Side-chain replacements in a minibinder against an Escherichia EAL domain-containing protein

The starting design was a 93-residue minibinder that lay against an EAL domain-containing protein from Escherichia, making contact mainly through its second and fourth helices and a short C-terminal strand. All structures and effects on binding were computed predictions, not measurements.

Target sequence: MEVIYIVEPIISTSTNKLIAVEVLSRFYSNEGAILSTQKVLGIFTSKMKINLLKSQLNTIIKYKYFFECHNILCSINVDYDTCLYIYGNKQIQELLINNKFIAIEISENYPDLSDEDYIISFLLTLTDNVWLDDFGNGNATMVMTPTY

Starting design: MSKEEKESEKVVKKAVAILSKMEEHEKDEEHRKAIRELKELIKKNANNKKLVVLAKEFLEKRKKAKNKEEVEQPLALFIFQVFFHFLSKKRIN

Predicted starting complex, target first:
């Protein structure tokens, strides 16, 4: 199985400007057929999800110049397990602190709990660019999803 | 050479020419190096159909641009799409 990262544009509807790109994973079988992203991620272990995060961050950092030069944010998608890993890993924390153009988009599958406010509040100490996909919870910047 | 390959070469040459102009105006050596790396990546993949599609979309958006910012945004998106699509491929166990 192979993975390729792609980017999708995030365009402000009020200014019609490109404001960010969202990093997405595309999975392919050994025969080259595209696989369901939801199915593949659904069977990933926590370790595999963490390795995917690290691989995405390493890819993003290679192109730091282009993000900063154009003032474009780069969002990564994280779930609860990944947030817990970030909370416990100082190297990734420092990477996010030093690279504010990287935005953190919280997965809709993130549990609704008061304990989770602590972890999300911690992520907000690393960067202002933490995005949530719900009404009114908001320490996050509202994100406009581009249409394809 | 096939018709498709000739069209692909024309599209890729146009994209590389635009990047060369961007490189000429870039004052920072690290930035110039990054543009050169992108140009080499595009040249190495000139026959790739996904690259040709991305380059055509970029050139079409650039053609419709009305101001300096609308010229730069399609370029930025093209840069990210090319880098991610062609440099991120990894095998998973």

On the binder's fourth helix, Phe84 sat among target Tyr5, Val7, Val23, Thr59, Ile60 and Phe67, while Ile79, Phe80 and Phe83 covered an aromatic patch formed by target Tyr63, Phe66 and Phe67. The second helix rested on target Tyr65 and Phe66, and the binder's strand paired with the backbone of target Met1 and Val3. Each variant was made from, and compared with, the current lead, initially the starting design. Replacements always refer to the binder and were kept only where stated.

For His31Met/Phe84Tyr/His85Thr, the model expected binding to fall sharply, and it could not place the binder reliably. His31 had rested on target Tyr65, His85 had only grazed the target, and Phe84 had filled a largely nonpolar pocket. Burying a tyrosine hydroxyl there may have been costly, although the three replacements were not separated.

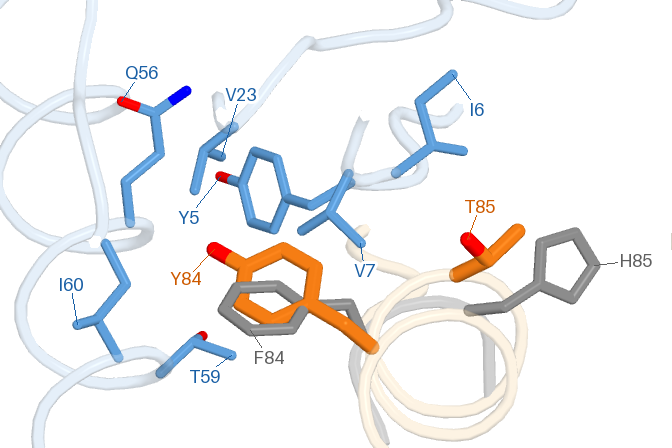
Phe84Tyr and His85Thr near target Tyr5, Val7, Val23 and Ile60, with old side chains gray, new ones orange and target residues blue. Here and below, any dashes link polar atoms that lie close in one sampled model; the description keeps to bonds found in a majority of the models.

Following Ile79Ala/Gln81Asp, the binder was predicted to bind far less tightly. Ile79 had leaned on target Phe66, which alanine scarcely reached, while position 81 stayed at the fringe of target Val7. Lost cover over the aromatic ring and a new charge beside a nonpolar residue were both plausible causes.

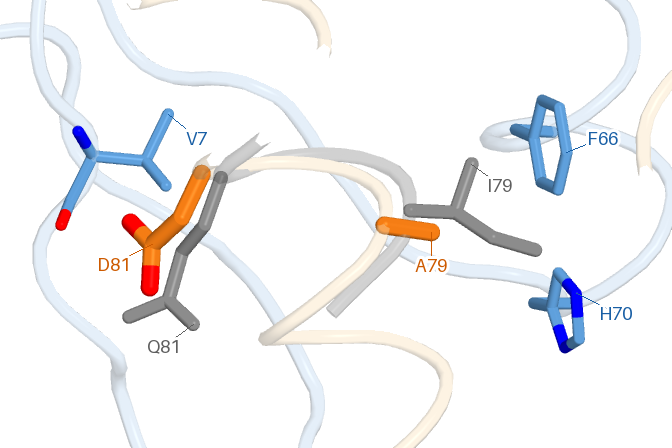
Ile79Ala and Gln81Asp with target Val7, Phe66 and His70.

Checked in silico, Glu26Lys/Leu77Arg/Arg91Trp looked like a large downgrade, with no dependable binding mode. Glu26 had hydrogen-bonded to target Tyr65, Leu77 had covered target Pro9, and Arg91 had formed a salt bridge with target Glu2. Each replacement altered the charge at a contact, so any of them could have contributed.

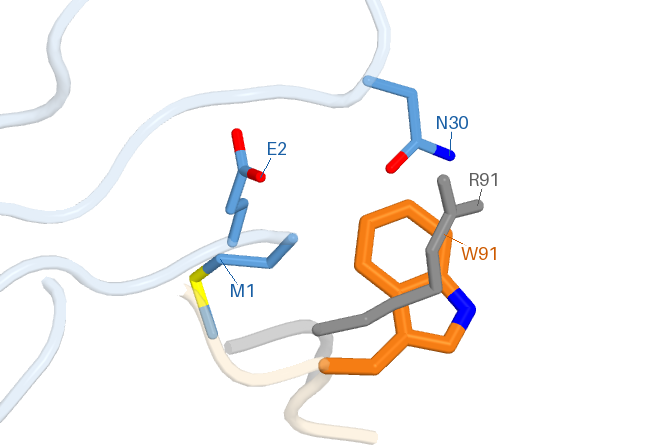
Arg91Trp with target Met1, Glu2 and Asn30.

For Gln73Ser/Phe83Pro, binding was expected to drop steeply, and no convincing complex emerged. Gln73 had lain against target Lys17 and Leu18, hydrogen-bonding to the latter's backbone, and Phe83 had contacted target Tyr63 and Phe66. Serine was probably too short to keep that bond, while proline, which lacks a backbone amide hydrogen, may have distorted the fourth helix.

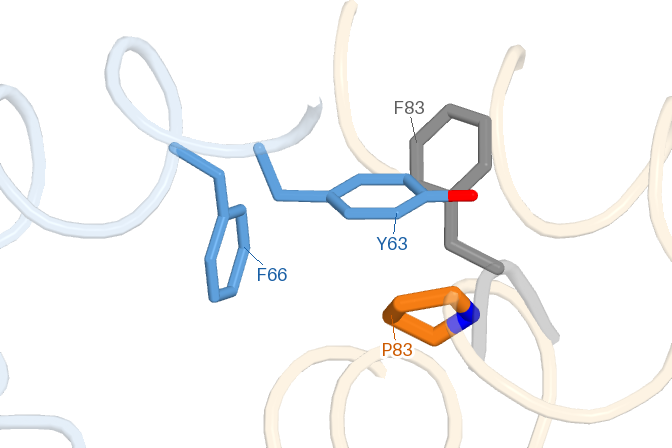
Phe83Pro with target Tyr63 and Phe66.

Following Phe84Ser/Arg91His, predicted binding was much weaker and the binder's position became uncertain. A small polar serine could hardly fill the space between target Val7, Ile60 and Phe67, and histidine is a poor salt-bridge partner for target Glu2. The emptied pocket seemed the likelier cause, but it was not tested alone.

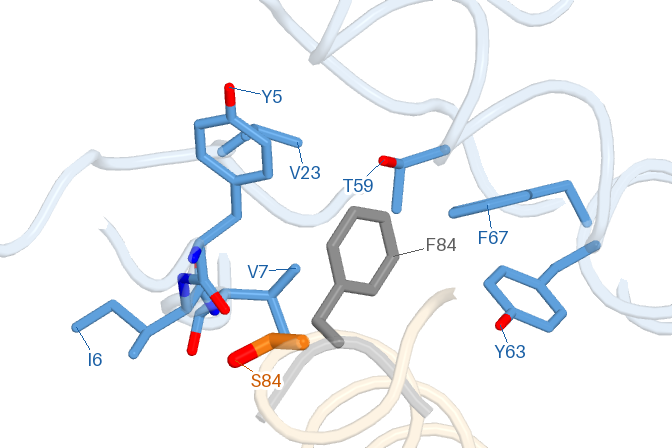
Phe84Ser, with the variant laid onto the earlier design's pose, among target Tyr5, Val7, Val23, Tyr63 and Phe67.

Assessed in silico, Ile35Tyr/Ala76Gly appeared to be a downgrade. Position 35 remained peripheral to target Phe66, whereas removing the methyl group of Ala76 left little contact with target His70. Glycine also tends to destabilize helices, which may have added to the loss.

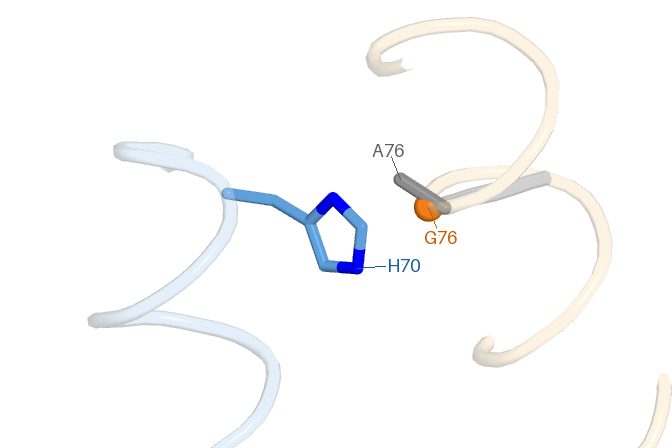
Ala76Gly beside target His70.

For His31Thr/Arg91Leu, the model expected binding to rise substantially, and this variant became the current lead. Thr31 only brushed target Tyr65 and Phe66, where histidine had sat firmly against the tyrosine. Leu91 gave up the salt bridge to target Glu2, and binder Phe84 lost its contact with target Val23. These losses did not explain the gain, though they showed that the salt bridge was dispensable in this combination.

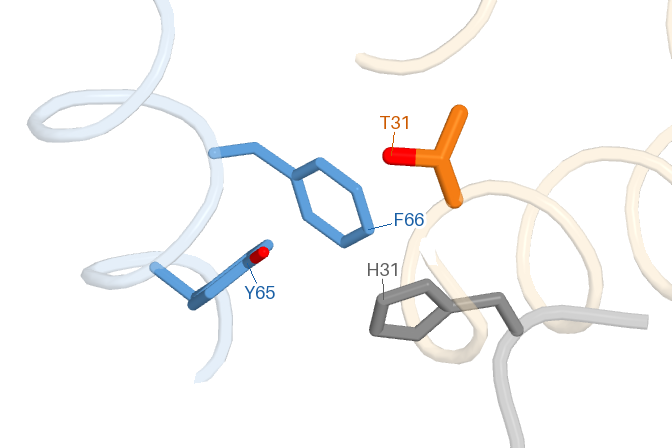
His31Thr, with the old binder laid onto the new pose, near target Tyr65 and Phe66.

Following His85Tyr/Ile92Asn, the binder was predicted to hold the target far less tightly. Ile92 had paired with the backbone of target Met1 and nestled against target Met1, Val3 and Phe27. Asn92 instead met target Glu2 and hydrogen-bonded to the backbone of target Val3, while Tyr85 reached target Ile4. The binder shifted, and its Ala76 left target His70. Loss of a nonpolar anchor on the strand may have outweighed the new contacts.

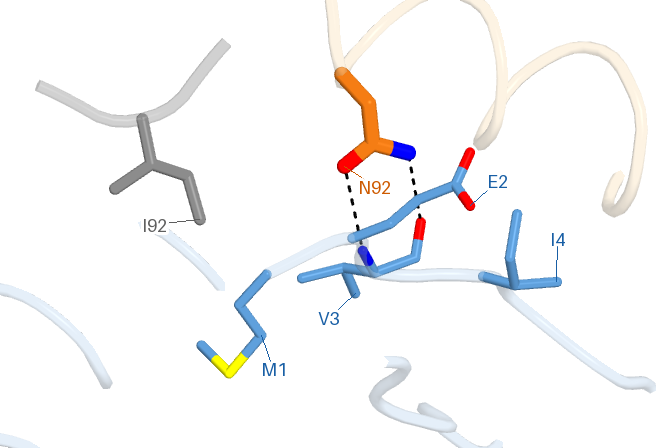
Ile92Asn, with the old binder laid onto the new pose, beside target Met1, Glu2, Val3 and Ile4.

Checked in silico, Ala76Val/Phe80Leu/His85Tyr looked like an upgrade, and all three replacements were carried forward. Val76 kept the contact with target His70, Leu80 retained target Phe67 but not Phe66 or Ile72, and Tyr85 stayed marginal. Binder Gln81 gained a hydrogen bond to the backbone of target Val7, suggesting that the reshaped helix seated better. The acceptance of His85Tyr here also pointed to Ile92Asn as the likelier liability in the preceding variant.

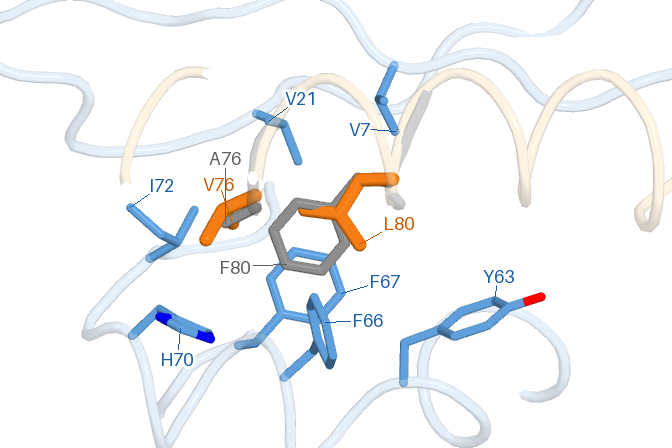
Phe80Leu and Ala76Val with target Val21, Phe66, Phe67, His70 and Ile72.

For Glu30Met/Phe84Asp/Leu87Ile, the model expected a large fall in binding and found no trustworthy arrangement. Glu30 had lain against target Tyr65, and Leu87 had only skimmed target Tyr63. Aspartate at position 84 would bury a carboxylate among target Val7, Ile60 and Phe67, and the cost of stripping water from that charge was the most plausible explanation.

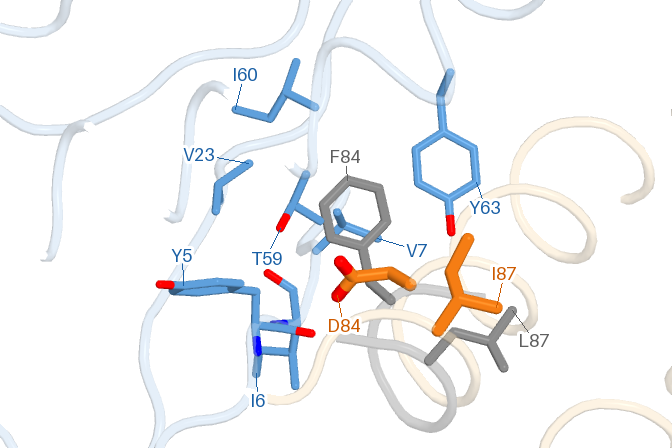
Phe84Asp and Leu87Ile with target Tyr5, Val7, Ile60 and Tyr63.

Following Leu87Val/Leu91Asp, the binder was predicted to bind less tightly. Position 87 remained at the margin of target Tyr63. Leu91 had by now settled against target Glu2, and aspartate brought a second negative charge close to it. Repulsion probably contributed, even though binder Lys89 gained a salt bridge to the same glutamate. The hydrogen bond from Gln81 to target Val7 was also lost.

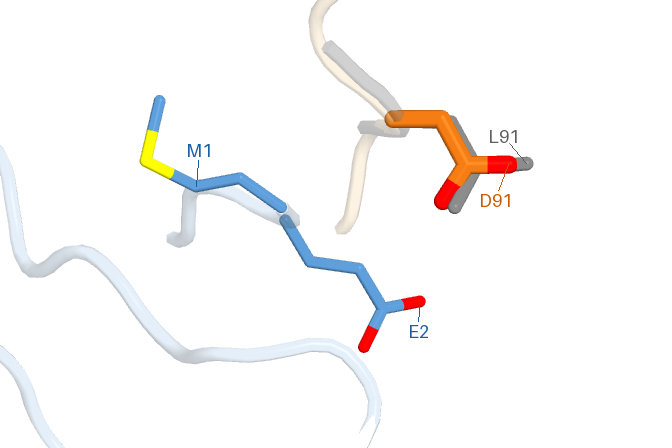
Leu91Asp beside target Met1 and Glu2.

Evaluated in silico, Phe83Leu/Ser88Ile looked like a marked downgrade. Leu83 still touched target Tyr63, but Ile88, lacking a hydroxyl, lost serine's hydrogen bond to the backbone of target Tyr5 and lay against target Glu2 and Ile4 instead. Backbone pairing with target Val3 passed from binder Lys90 to Lys89, suggesting that the serine had helped hold the strand in register.

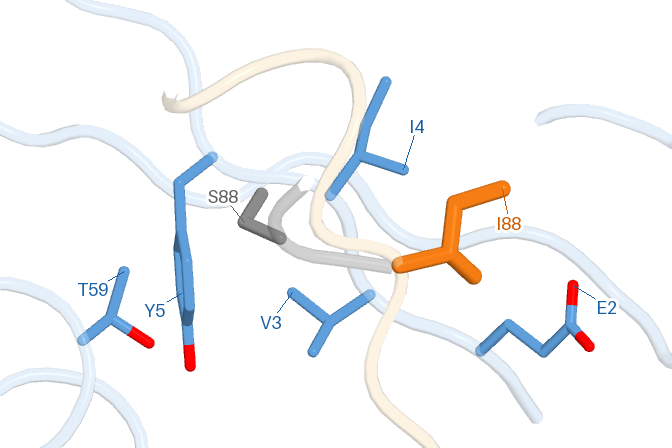
Ser88Ile with target Glu2, Val3, Ile4 and Tyr5.

For Leu87Tyr/Lys89Tyr/Leu91Ile, binding was expected to fall. Tyr89 preserved lysine's contacts with target Glu2 and Ile4 and added a hydrogen bond to the glutamate. However, Ile91 drew back from target Glu2, Tyr87 remained barely within reach of target Tyr63, and Gln81 lost its bond to target Val7. The new hydrogen bond apparently did not compensate.

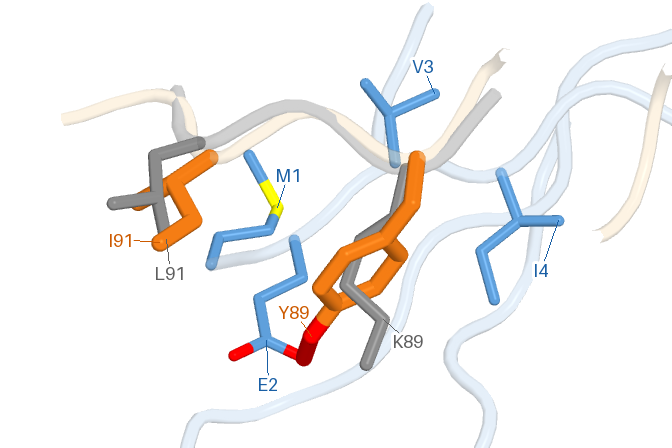
Lys89Tyr and Leu91Ile with target Met1, Glu2, Val3 and Ile4.

Following Gln73Met/Gln81Met/Lys90Asp, modelled binding was far weaker. Met73 and Met81 still touched target Leu18 and Val7, respectively, but could not reproduce the glutamines' hydrogen bonds to the backbone. Asp90 made no stable contact, although an acid might have seemed better suited than lysine to nearby target Lys62. The strand lost its pairing with both target Val3 and Met1, and added packing elsewhere seemed a poor substitute for these bonds.

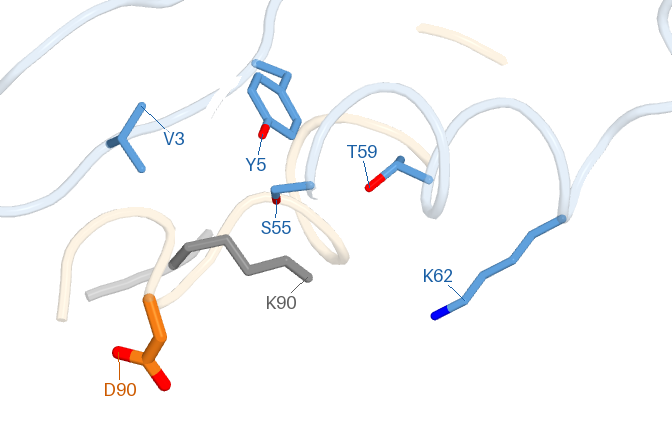
Lys90Asp with target Val3, Tyr5, Thr59 and Lys62.

Checked in silico, Glu30Ile/Glu69Ser appeared to be an upgrade, and it became the current lead. Glu30 had contacted target Tyr65, whereas Ile30 spanned target Tyr65 and Phe66, plausibly because a branched hydrocarbon suited those rings better than a carboxylate. Ser69 surrendered the salt bridge with target Lys17, and binder Glu72 came to rest on target His70. Neither replacement could be credited alone.

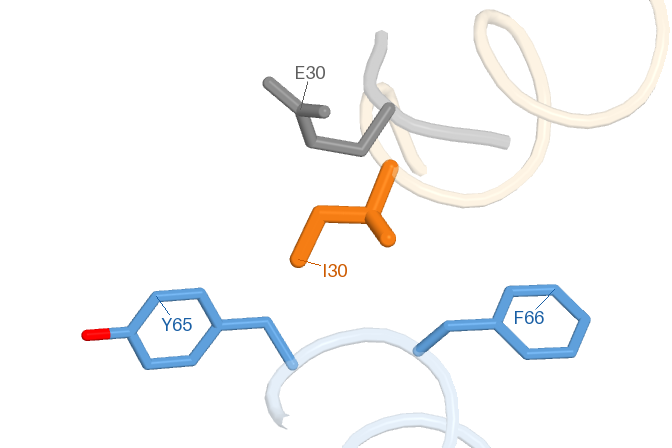
Glu30Ile beside target Tyr65 and Phe66.

For Ile30Val/Phe83Val, the model expected binding to decline. Val30 still met target Tyr65 and Phe66, and Val83 still met target Tyr63, although binder Phe84 lost contact with that tyrosine. The smaller side chains presumably covered less of the aromatic patch, and valine's modest helix propensity may also have mattered.

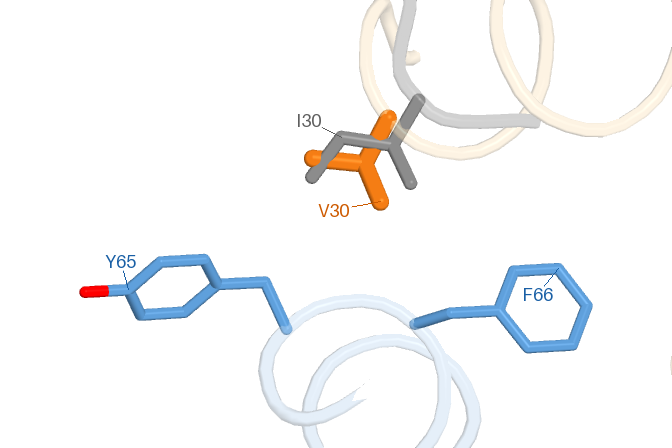
Ile30Val beside target Tyr65 and Phe66.

Following Asp28Asn/Val52Gly, the binder was predicted to bind less tightly. Position 28 only grazed target Cys69 before and after, and position 52 had no persistent target contact. The interface offered no clear explanation, but glycine in the third helix may have loosened the binder's own fold.

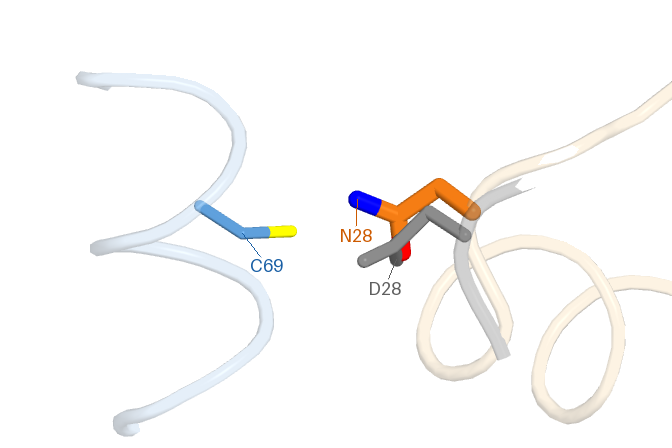
Asp28Asn near target Cys69.

Examined in silico, Glu72Gln/Leu77Tyr/Lys89Arg looked about equal to the current lead, and it was not adopted. Gln72 stayed on target His70, Arg89 stayed on target Glu2 and Ile4, and Tyr77 kept target Pro9 while extending to target Val21. The preserved contacts were consistent with the outcome, and the larger ring brought no evident net benefit.

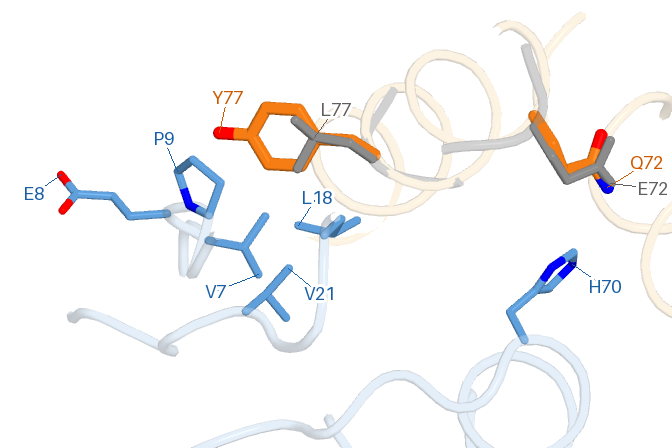
Leu77Tyr and Glu72Gln with target Pro9, Leu18, Val21 and His70.

The best design overall carried Glu30Ile/His31Thr/Glu69Ser/Ala76Val/Phe80Leu/His85Tyr/Arg91Leu. It was predicted to bind far better than the starting design, and its interface was modelled with confidence.

Final design: MSKEEKESEKVVKKAVAILSKMEEHEKDEITRKAIRELKELIKKNANNKKLVVLAKEFLEKRKKAKNKSEVEQPLVLFILQVFFYFLSKKLIN

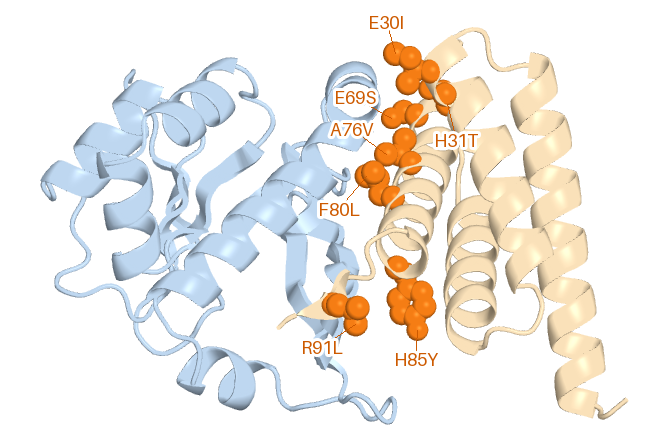
The whole final complex, with the target pale blue, the binder pale orange and side chains that differ from the start shown as orange spheres.

Because replacements were always combined, preferences at single positions remained inferences. The predictions favored a nonpolar binder face centred on Phe84, in the pocket lined by target Tyr5, Val7, Thr59, Ile60, Tyr63 and Phe67. Around it, they favored Phe83 on target Tyr63, Leu80 on target Val21, Phe66 and Phe67, and the branched Ile30, Val76 and Ile79 around target Phe66. Binder position 77 accepted leucine or tyrosine over target Pro9.

The favored polar contacts were mostly hydrogen bonds to the target's backbone, from Gln73 to target Leu18, from Ser88 to target Tyr5, and from the main chain of Lys90 and Ile92 to target Val3 and Met1. In the final model, Thr31 also hydrogen-bonded to target His70. Nonpolar Leu91 and Ile92 suited the binder's strand, whereas the original salt bridges from positions 69 and 91 appeared expendable. The predictions argued against a hydroxyl or charge at binder position 84, smaller side chains at 79 and 83, acids at 90 and 91, a polar residue at 92, loss of the hydrogen-bonding groups at 73 and 88, and proline or glycine within the helices.